User: The target is a head-tail adaptor protein from Bacillaceae.

Target sequence: MNPSKYRNRIAIGSFENFRNPVTKIVQKKFSTFYECWSAVVEPTNWQSFKVAVERAEARIFFEIRYVEGIKPGMLVSFKDKHFEIEEVKPDFQYKRETVLQCKGVVINES

Starting binder: SWIKTLIYLLKKKDFKKIKKLVKKIVKKKKKKDLNIIKYLLLQTYFSTDKKDKKFIKFLWRLYRYVKKQ

Predicted complex (target, then binder):
């Protein structure tokens, strides 16, 4: 596998409650479980592609090097956005890659 | 459009025509087209009933071929 195609840094984790010591306000802070490089496969804004997938909510996929312990319900943090992991496909047989199917991209008219 | 054709062929699970069309588009080596193919293959893979082992294996093999291009 060519490591150079994994060019997008992501963090996988969850939000945790955190009390700001100055303001005393409880805030959510992203807690990283695993951080790695990824290849991102995302939908395009091309009109013909949009028509072709109009019934399905858009998904975004992250391909990373093989890892275990990632579960549905965890979040991927990428470019200051968070995407909920729906399904995980680890390559258990050859342990080459893991692919994450994430939701959180909504296709709309704009 | 080849995108609509590919989506149709994926719904029909026409292994030979899917492979033929994907290889034709991949030869042009346009990065945007490769990304669209990868997206459609992954979307189909995750939405396919796990009992359809032949189609799932076909989709995964084709995805691995495309990502090496």
């Amino acid at each position: 596998m060519n490591p150079s195609k994994y060019r997008n840094r992501i963090a996988i984790g969850s939000f945790e409650n955190f009390r700001n010591p100055v303001t005393k306000i409880v805030q959510k802070k992203f807690s990283t479980f695993y951080e790695c490089w990824s290849a991102v496969v995302e939908p395009t804004n091309w009109q013909s592609f949009k028509v072709a997938v109009e019934r399905a909510e858009a998904r975004i996929f992250f391909e990373i090097r093989y890892v275990e312990g990632i579960k549905p319900g965890m979040l991927v943090s990428f470019k200051d956005k968070h995407f909920e992991i729906e399904e995980v496909k680890p390559d258990f047989q050859y342990k080459r890659e893991t692919v994450l199917q994430c939701k959180g991209v909504v296709i709309n008219e704009s | 459009s080849w995108i609509k054709t590919l989506i149709y062929l994926l719904k029909k699970k026409d292994f030979k025509k899917i492979k033929k069309l994907v290889k034709k588009i991949v030869k042009k080596k346009k990065k945007k087209d490769l990304n669209i193919i990868k997206y459609l293959l992954l979307q189909t893979y995750f939405s396919t009933d796990k009992k359809d082992k032949k189609f799932i294996k076909f989709l995964w093999r084709l995805y691995r071929y495309v990502k090496k291009q």

Expert: All structures and effects here are computed predictions, not measurements, and real binding may differ.

User: What does S1H+Y45Q+F46Y do? Binder S1 has no steady contact, while helix 3's Y45 touches target K89 and F46 touches target F61, E87, K89, V99 and Q101.

Expert: It is predicted to destabilize the complex greatly, leaving no reliable pose. A hydroxyl may fit poorly in F46's partly nonpolar site, but the mutations cannot be separated.

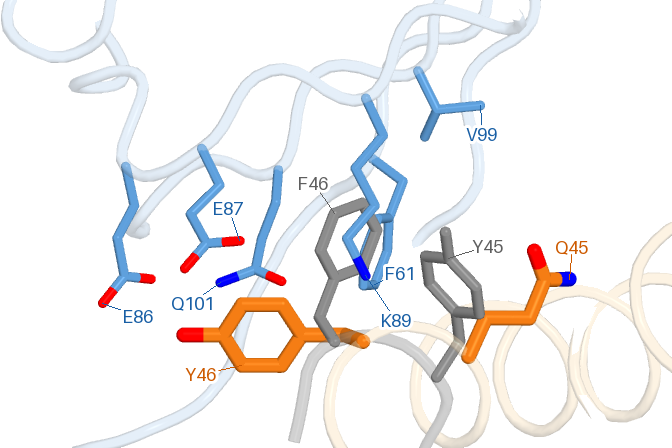
Binder F46Y and Y45Q near target F61, K89 and V99, with old side chains gray, new ones orange and target residues blue. The close-ups each come from a single predicted structure, whose polar contacts are dashed; the text counts only contacts that most of the models share.

User: And L42Q? Binder L42, in helix 3, rests against target V41, F61 and V99.

Expert: Predicted affinity falls sharply, and the binder's placement becomes uncertain. A polar amide probably suits this hydrophobic patch badly.

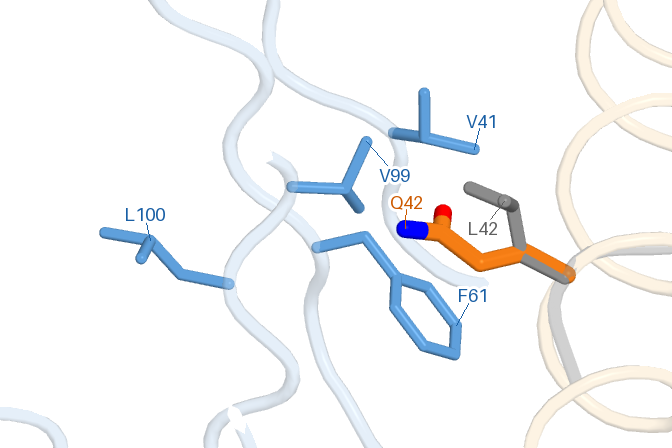
L42Q overlaid on the earlier pose, near target V41, F61 and V99.

User: What about F46H+Y63R+R64Q? Besides F46, this replaces helix 4's Y63, hydrogen-bonded to target E63, and R64, which touches target R96 and salt-bridges E97.

Expert: Predicted affinity is much lower, with no dependable pose. Poorer hydrophobic packing or the missing salt bridge could contribute.

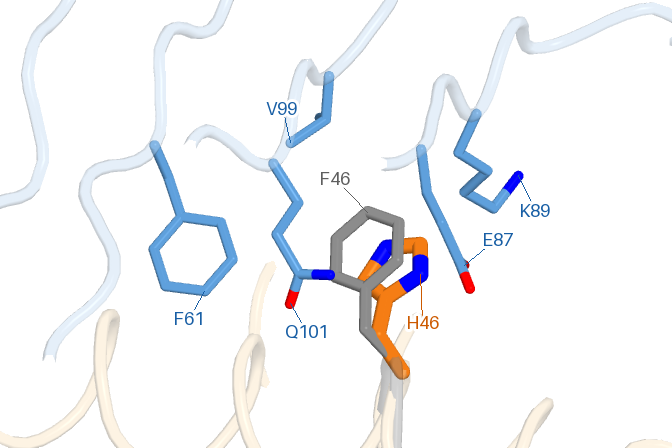
F46H overlaid on the earlier pose, near target F61, V99 and Q101.

User: How does S1Q+F46Y fare? It changes the binder's free first residue and the ring against target F61 and V99.

Expert: It is predicted to destabilize the complex severely, and no clear pose emerges. Since S1 has no steady contact, F46Y is the likelier cause, though it is not isolated.

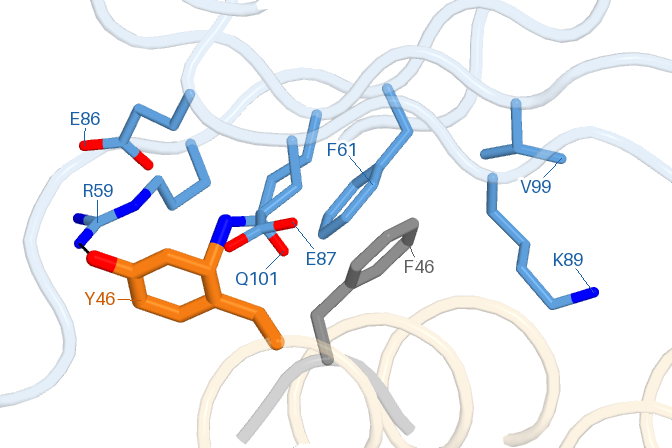
F46Y near target F61, E87 and V99.

User: And Y39R+W60S+K67R? Helix 3's Y39 touches target V41, E42, P43, F49 and F61 and hydrogen-bonds to R59's backbone. In helix 4, W60 touches target K89, E97 and V99, and K67 salt-bridges target E63 and E97.

Expert: Predicted affinity decreases greatly. The pose shifts: binder R39 keeps the hydrogen bond but packs only against target V41, while S60 just grazes target F92 and Q93. Binder R67 keeps both bridges. Lost aromatic packing probably matters.

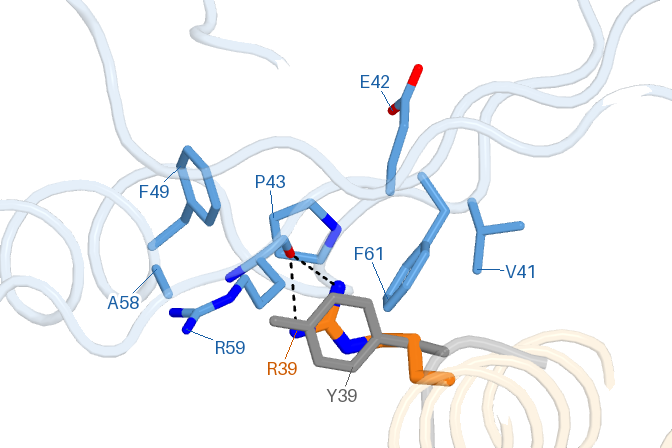
Y39R near target V41, F49, R59 and F61.

User: What about K67R alone, replacing the lysine paired with target E63 and E97?

Expert: Predicted affinity is about unchanged. Arginine preserves the charge and both bridges, though it sits near the target's positive K5. The starting binder remains the best design so far.

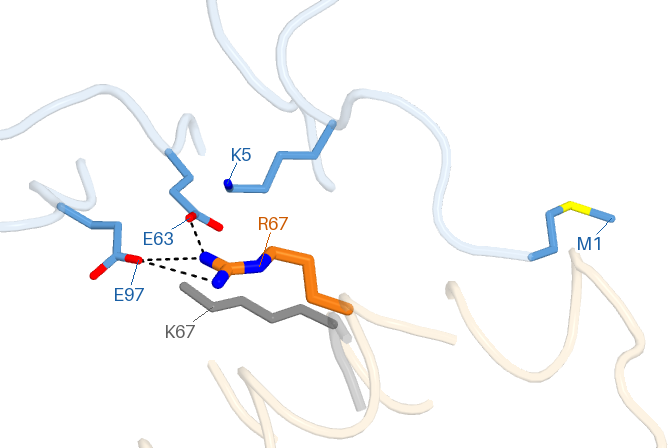
K67R near target K5, E63 and E97.

User: And L42K, at the leucine touching target V41, F61 and V99?

Expert: Predicted affinity plunges, with no trustworthy pose. Burying a charge among nonpolar side chains is probably costly.

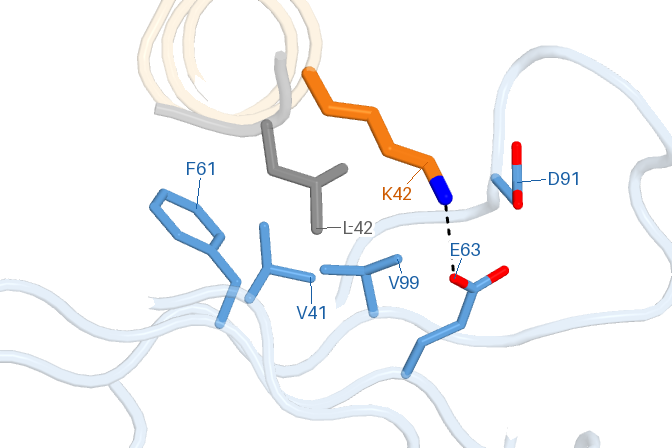
L42K near target V41, F61 and V99.

User: What does I7E+F46Y+K67L do? Helix 1's I7 touches target A52, F46 lies against target F61, and K67 forms its salt bridges.

Expert: It is predicted to destabilize the complex strongly, leaving the pose unresolved. F46Y recurs, but charging a nonpolar contact and removing salt bridges could also hurt.

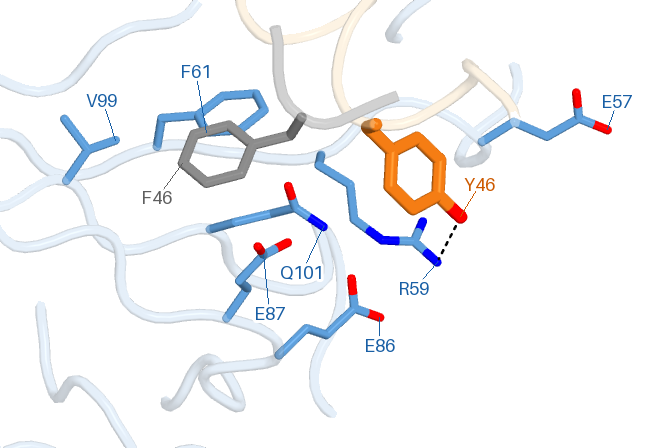
F46Y near target F61, V99 and Q101.

User: And S1T+F46W+W60Y? Binder S1 is free, while F46 and W60 both touch target K89 and V99.

Expert: Predicted affinity is far lower, again without a convincing pose. Tryptophan may be too bulky at binder position 46, although its effect is not isolated.

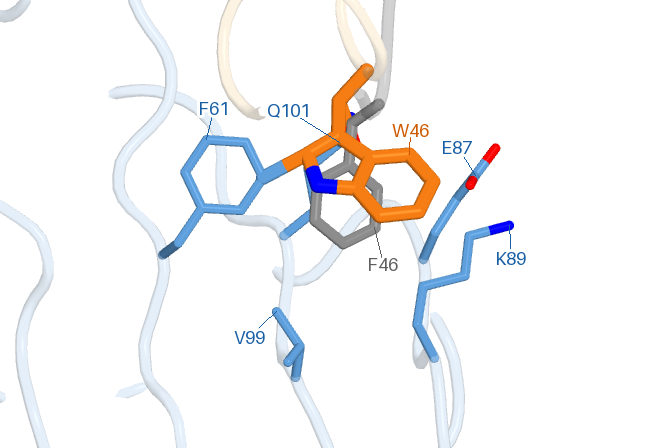
F46W near target F61, K89 and V99.

User: What about I7W+Y39L+L40A? Binder I7 touches target A52, Y39 bonds to target R59, and L40 rests on target F49.

Expert: Predicted affinity decreases steeply. Binder W7 reaches target F49 as well as A52, but L39 loses R59 and A40 makes no steady contact. Those losses may outweigh the gain.

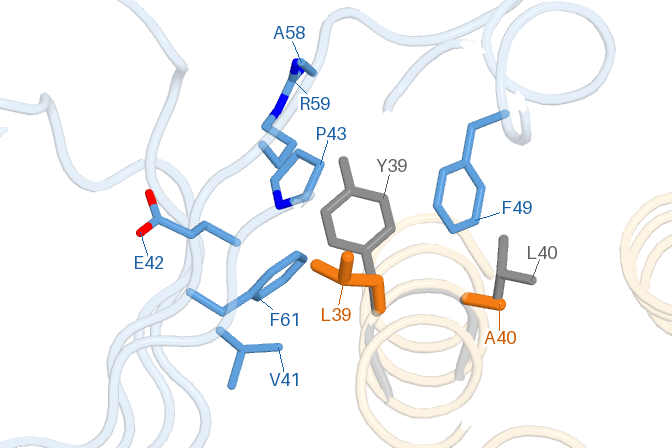
Y39L and L40A near target P43, F49 and R59.

User: And K57I+W60Y+R61N, all in helix 4? Only W60 has steady contacts, with target K89, E97 and V99.

Expert: This is predicted to stabilize the complex and becomes the best design so far. Binder Y60 packs against and hydrogen-bonds to target E97, while I57 and N61 make no steady contact. The new bond may help, as may shedding positive charge near target R96.

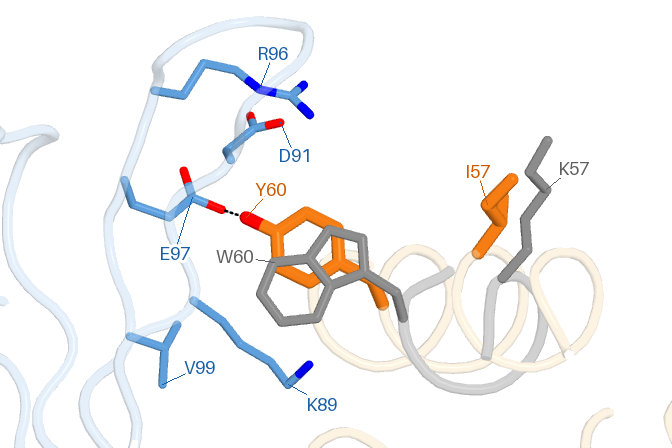
W60Y and K57I near target K89, R96 and E97.

User: On that background, what about N35Y+Q43I+Y60R? In helix 3, N35 hydrogen-bonds to target E42's backbone and Q43 brushes target V53 and F61. Binder Y60 bonds to target E97.

Expert: Predicted affinity drops heavily, and the pose is uncertain. Disrupting either hydrogen bond could contribute.

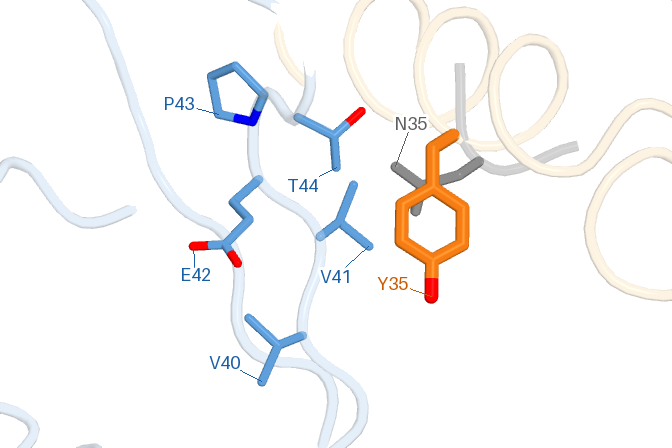
N35Y near target V41, E42 and P43.

User: And I56L+K68D, in helix 4? I56 has no steady contact, and K68 only skims target K5.

Expert: Predicted affinity increases, so both mutations carry forward. Their own contacts hardly change, but binder Y60 now also packs against target K89 and V99. Aspartate may ease repulsion from K5, though neither mutation is isolated.

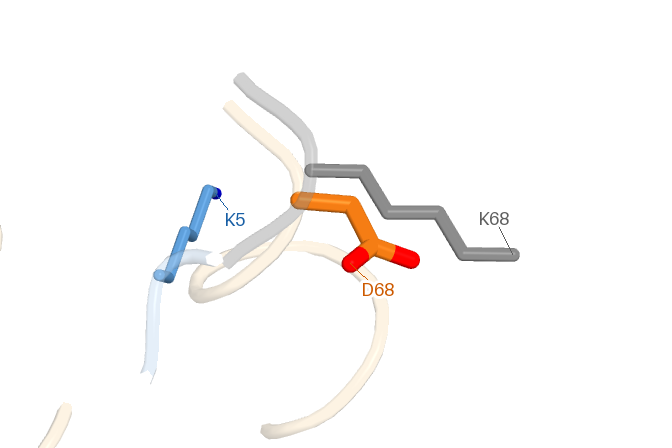
K68D near target K5.

User: What does L42F do to the position facing target V41, F61 and V99?

Expert: It is predicted to destabilize the complex substantially. The ring keeps those partners and reaches target E63, but binder N35 loses its hydrogen bond and Y39 its packing against target R59. Extra bulk probably displaces its neighbours.

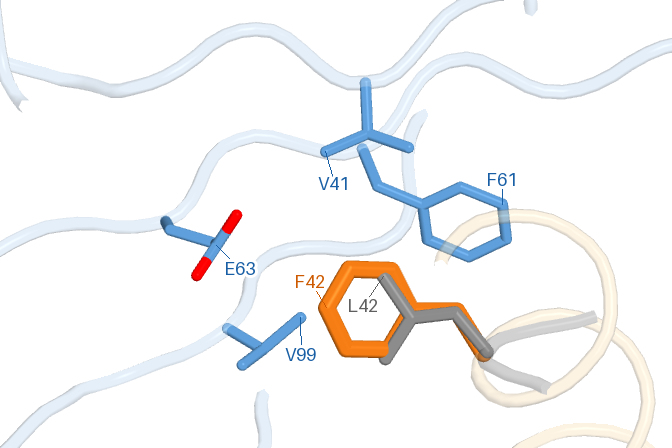
L42F near target V41, F61, E63 and V99.

User: And Y39L+Y60F+Y63H? These binder tyrosines hydrogen-bond to target R59, E97 and E63, respectively.

Expert: Predicted affinity is much lower than for the best design so far. Binder H63 keeps its bond, but L39 and F60 lose theirs, and F60 packs only against target D91. The missing hydroxyls may explain this.

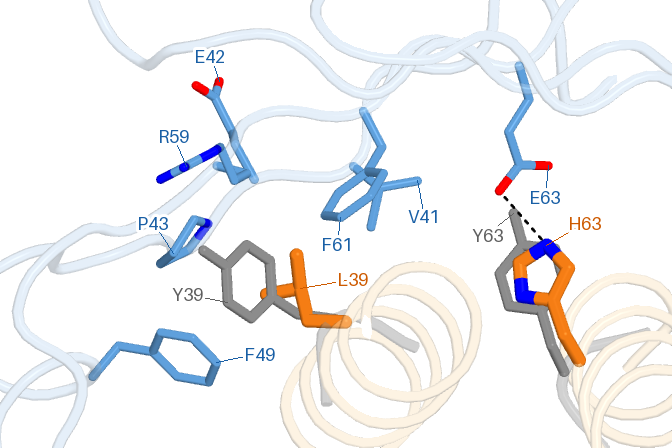
Y39L and Y63H near target R59, F61 and E63.

User: What about L40F+L42M? Binder L40 currently has no steady contact, while L42 still meets target V41, F61 and V99.

Expert: Predicted affinity decreases sharply, with no reliable pose. Both replacements are hydrophobic, so shape may be the problem at either position.

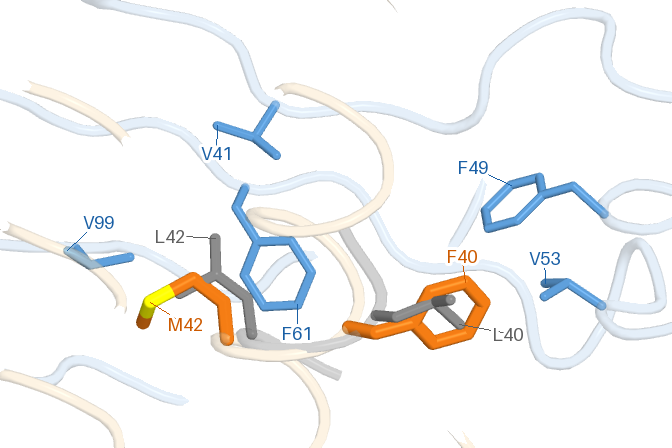
L42M and L40F near target V41, F49 and F61.

User: And K67R on this background? Binder K67 now salt-bridges target E63, and has a backbone hydrogen bond with target K5.

Expert: Predicted affinity is higher, and the mutation is kept. Arginine retains the K5 bond, packs against K5 and bridges both target E63 and E97, probably helped by its broad charged tip. Binder Y45 also gains hydrogen bonds with target K89 and P90. The same mutation made little difference earlier, so context appears to matter.

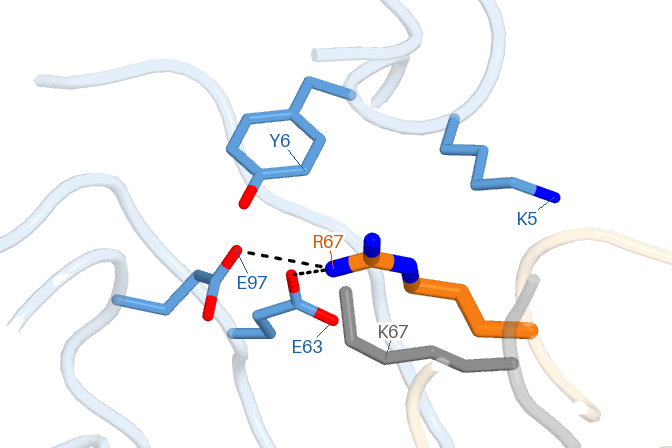
K67R near target K5, E63 and E97.

User: Which design is best overall?

Expert: It carries I56L+K57I+W60Y+R61N+K67R+K68D, all in helix 4, with a confidently modelled interface and far higher predicted affinity than the start.

Final binder: SWIKTLIYLLKKKDFKKIKKLVKKIVKKKKKKDLNIIKYLLLQTYFSTDKKDKKFLIFLYNLYRYVRDQ

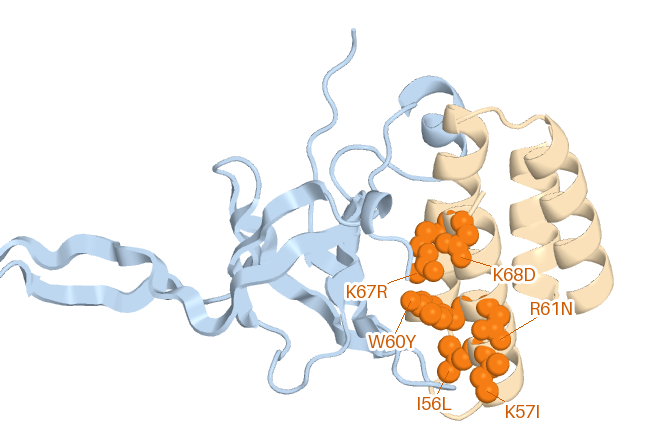
The final complex, with the target pale blue, the binder pale orange and the mutated side chains as orange spheres.

User: What does this target want from a binder?

Expert: The predictions favor closely fitting helix 3 side chains on the hydrophobic surface around target V41, F61 and V99. Leucine suits binder position 42, where polar, charged and bulkier replacements each sharply lower predicted affinity. Phenylalanine at 46 and tyrosine at 39, with its bond to target R59's backbone, also look important, though they change only alongside other mutations.

Helix 4 appears more adaptable. There the predictions favor tyrosine at 60, bonding to target E97, and arginine at 67, bridging target E63 and E97, with Y63 and R64 retained. Less positive charge at 57, 61 and 68 may suit the nearby target R96 and K5. Avoid burying charge in the hydrophobic patch, crowding it, or giving up the tyrosine hydrogen bonds around it.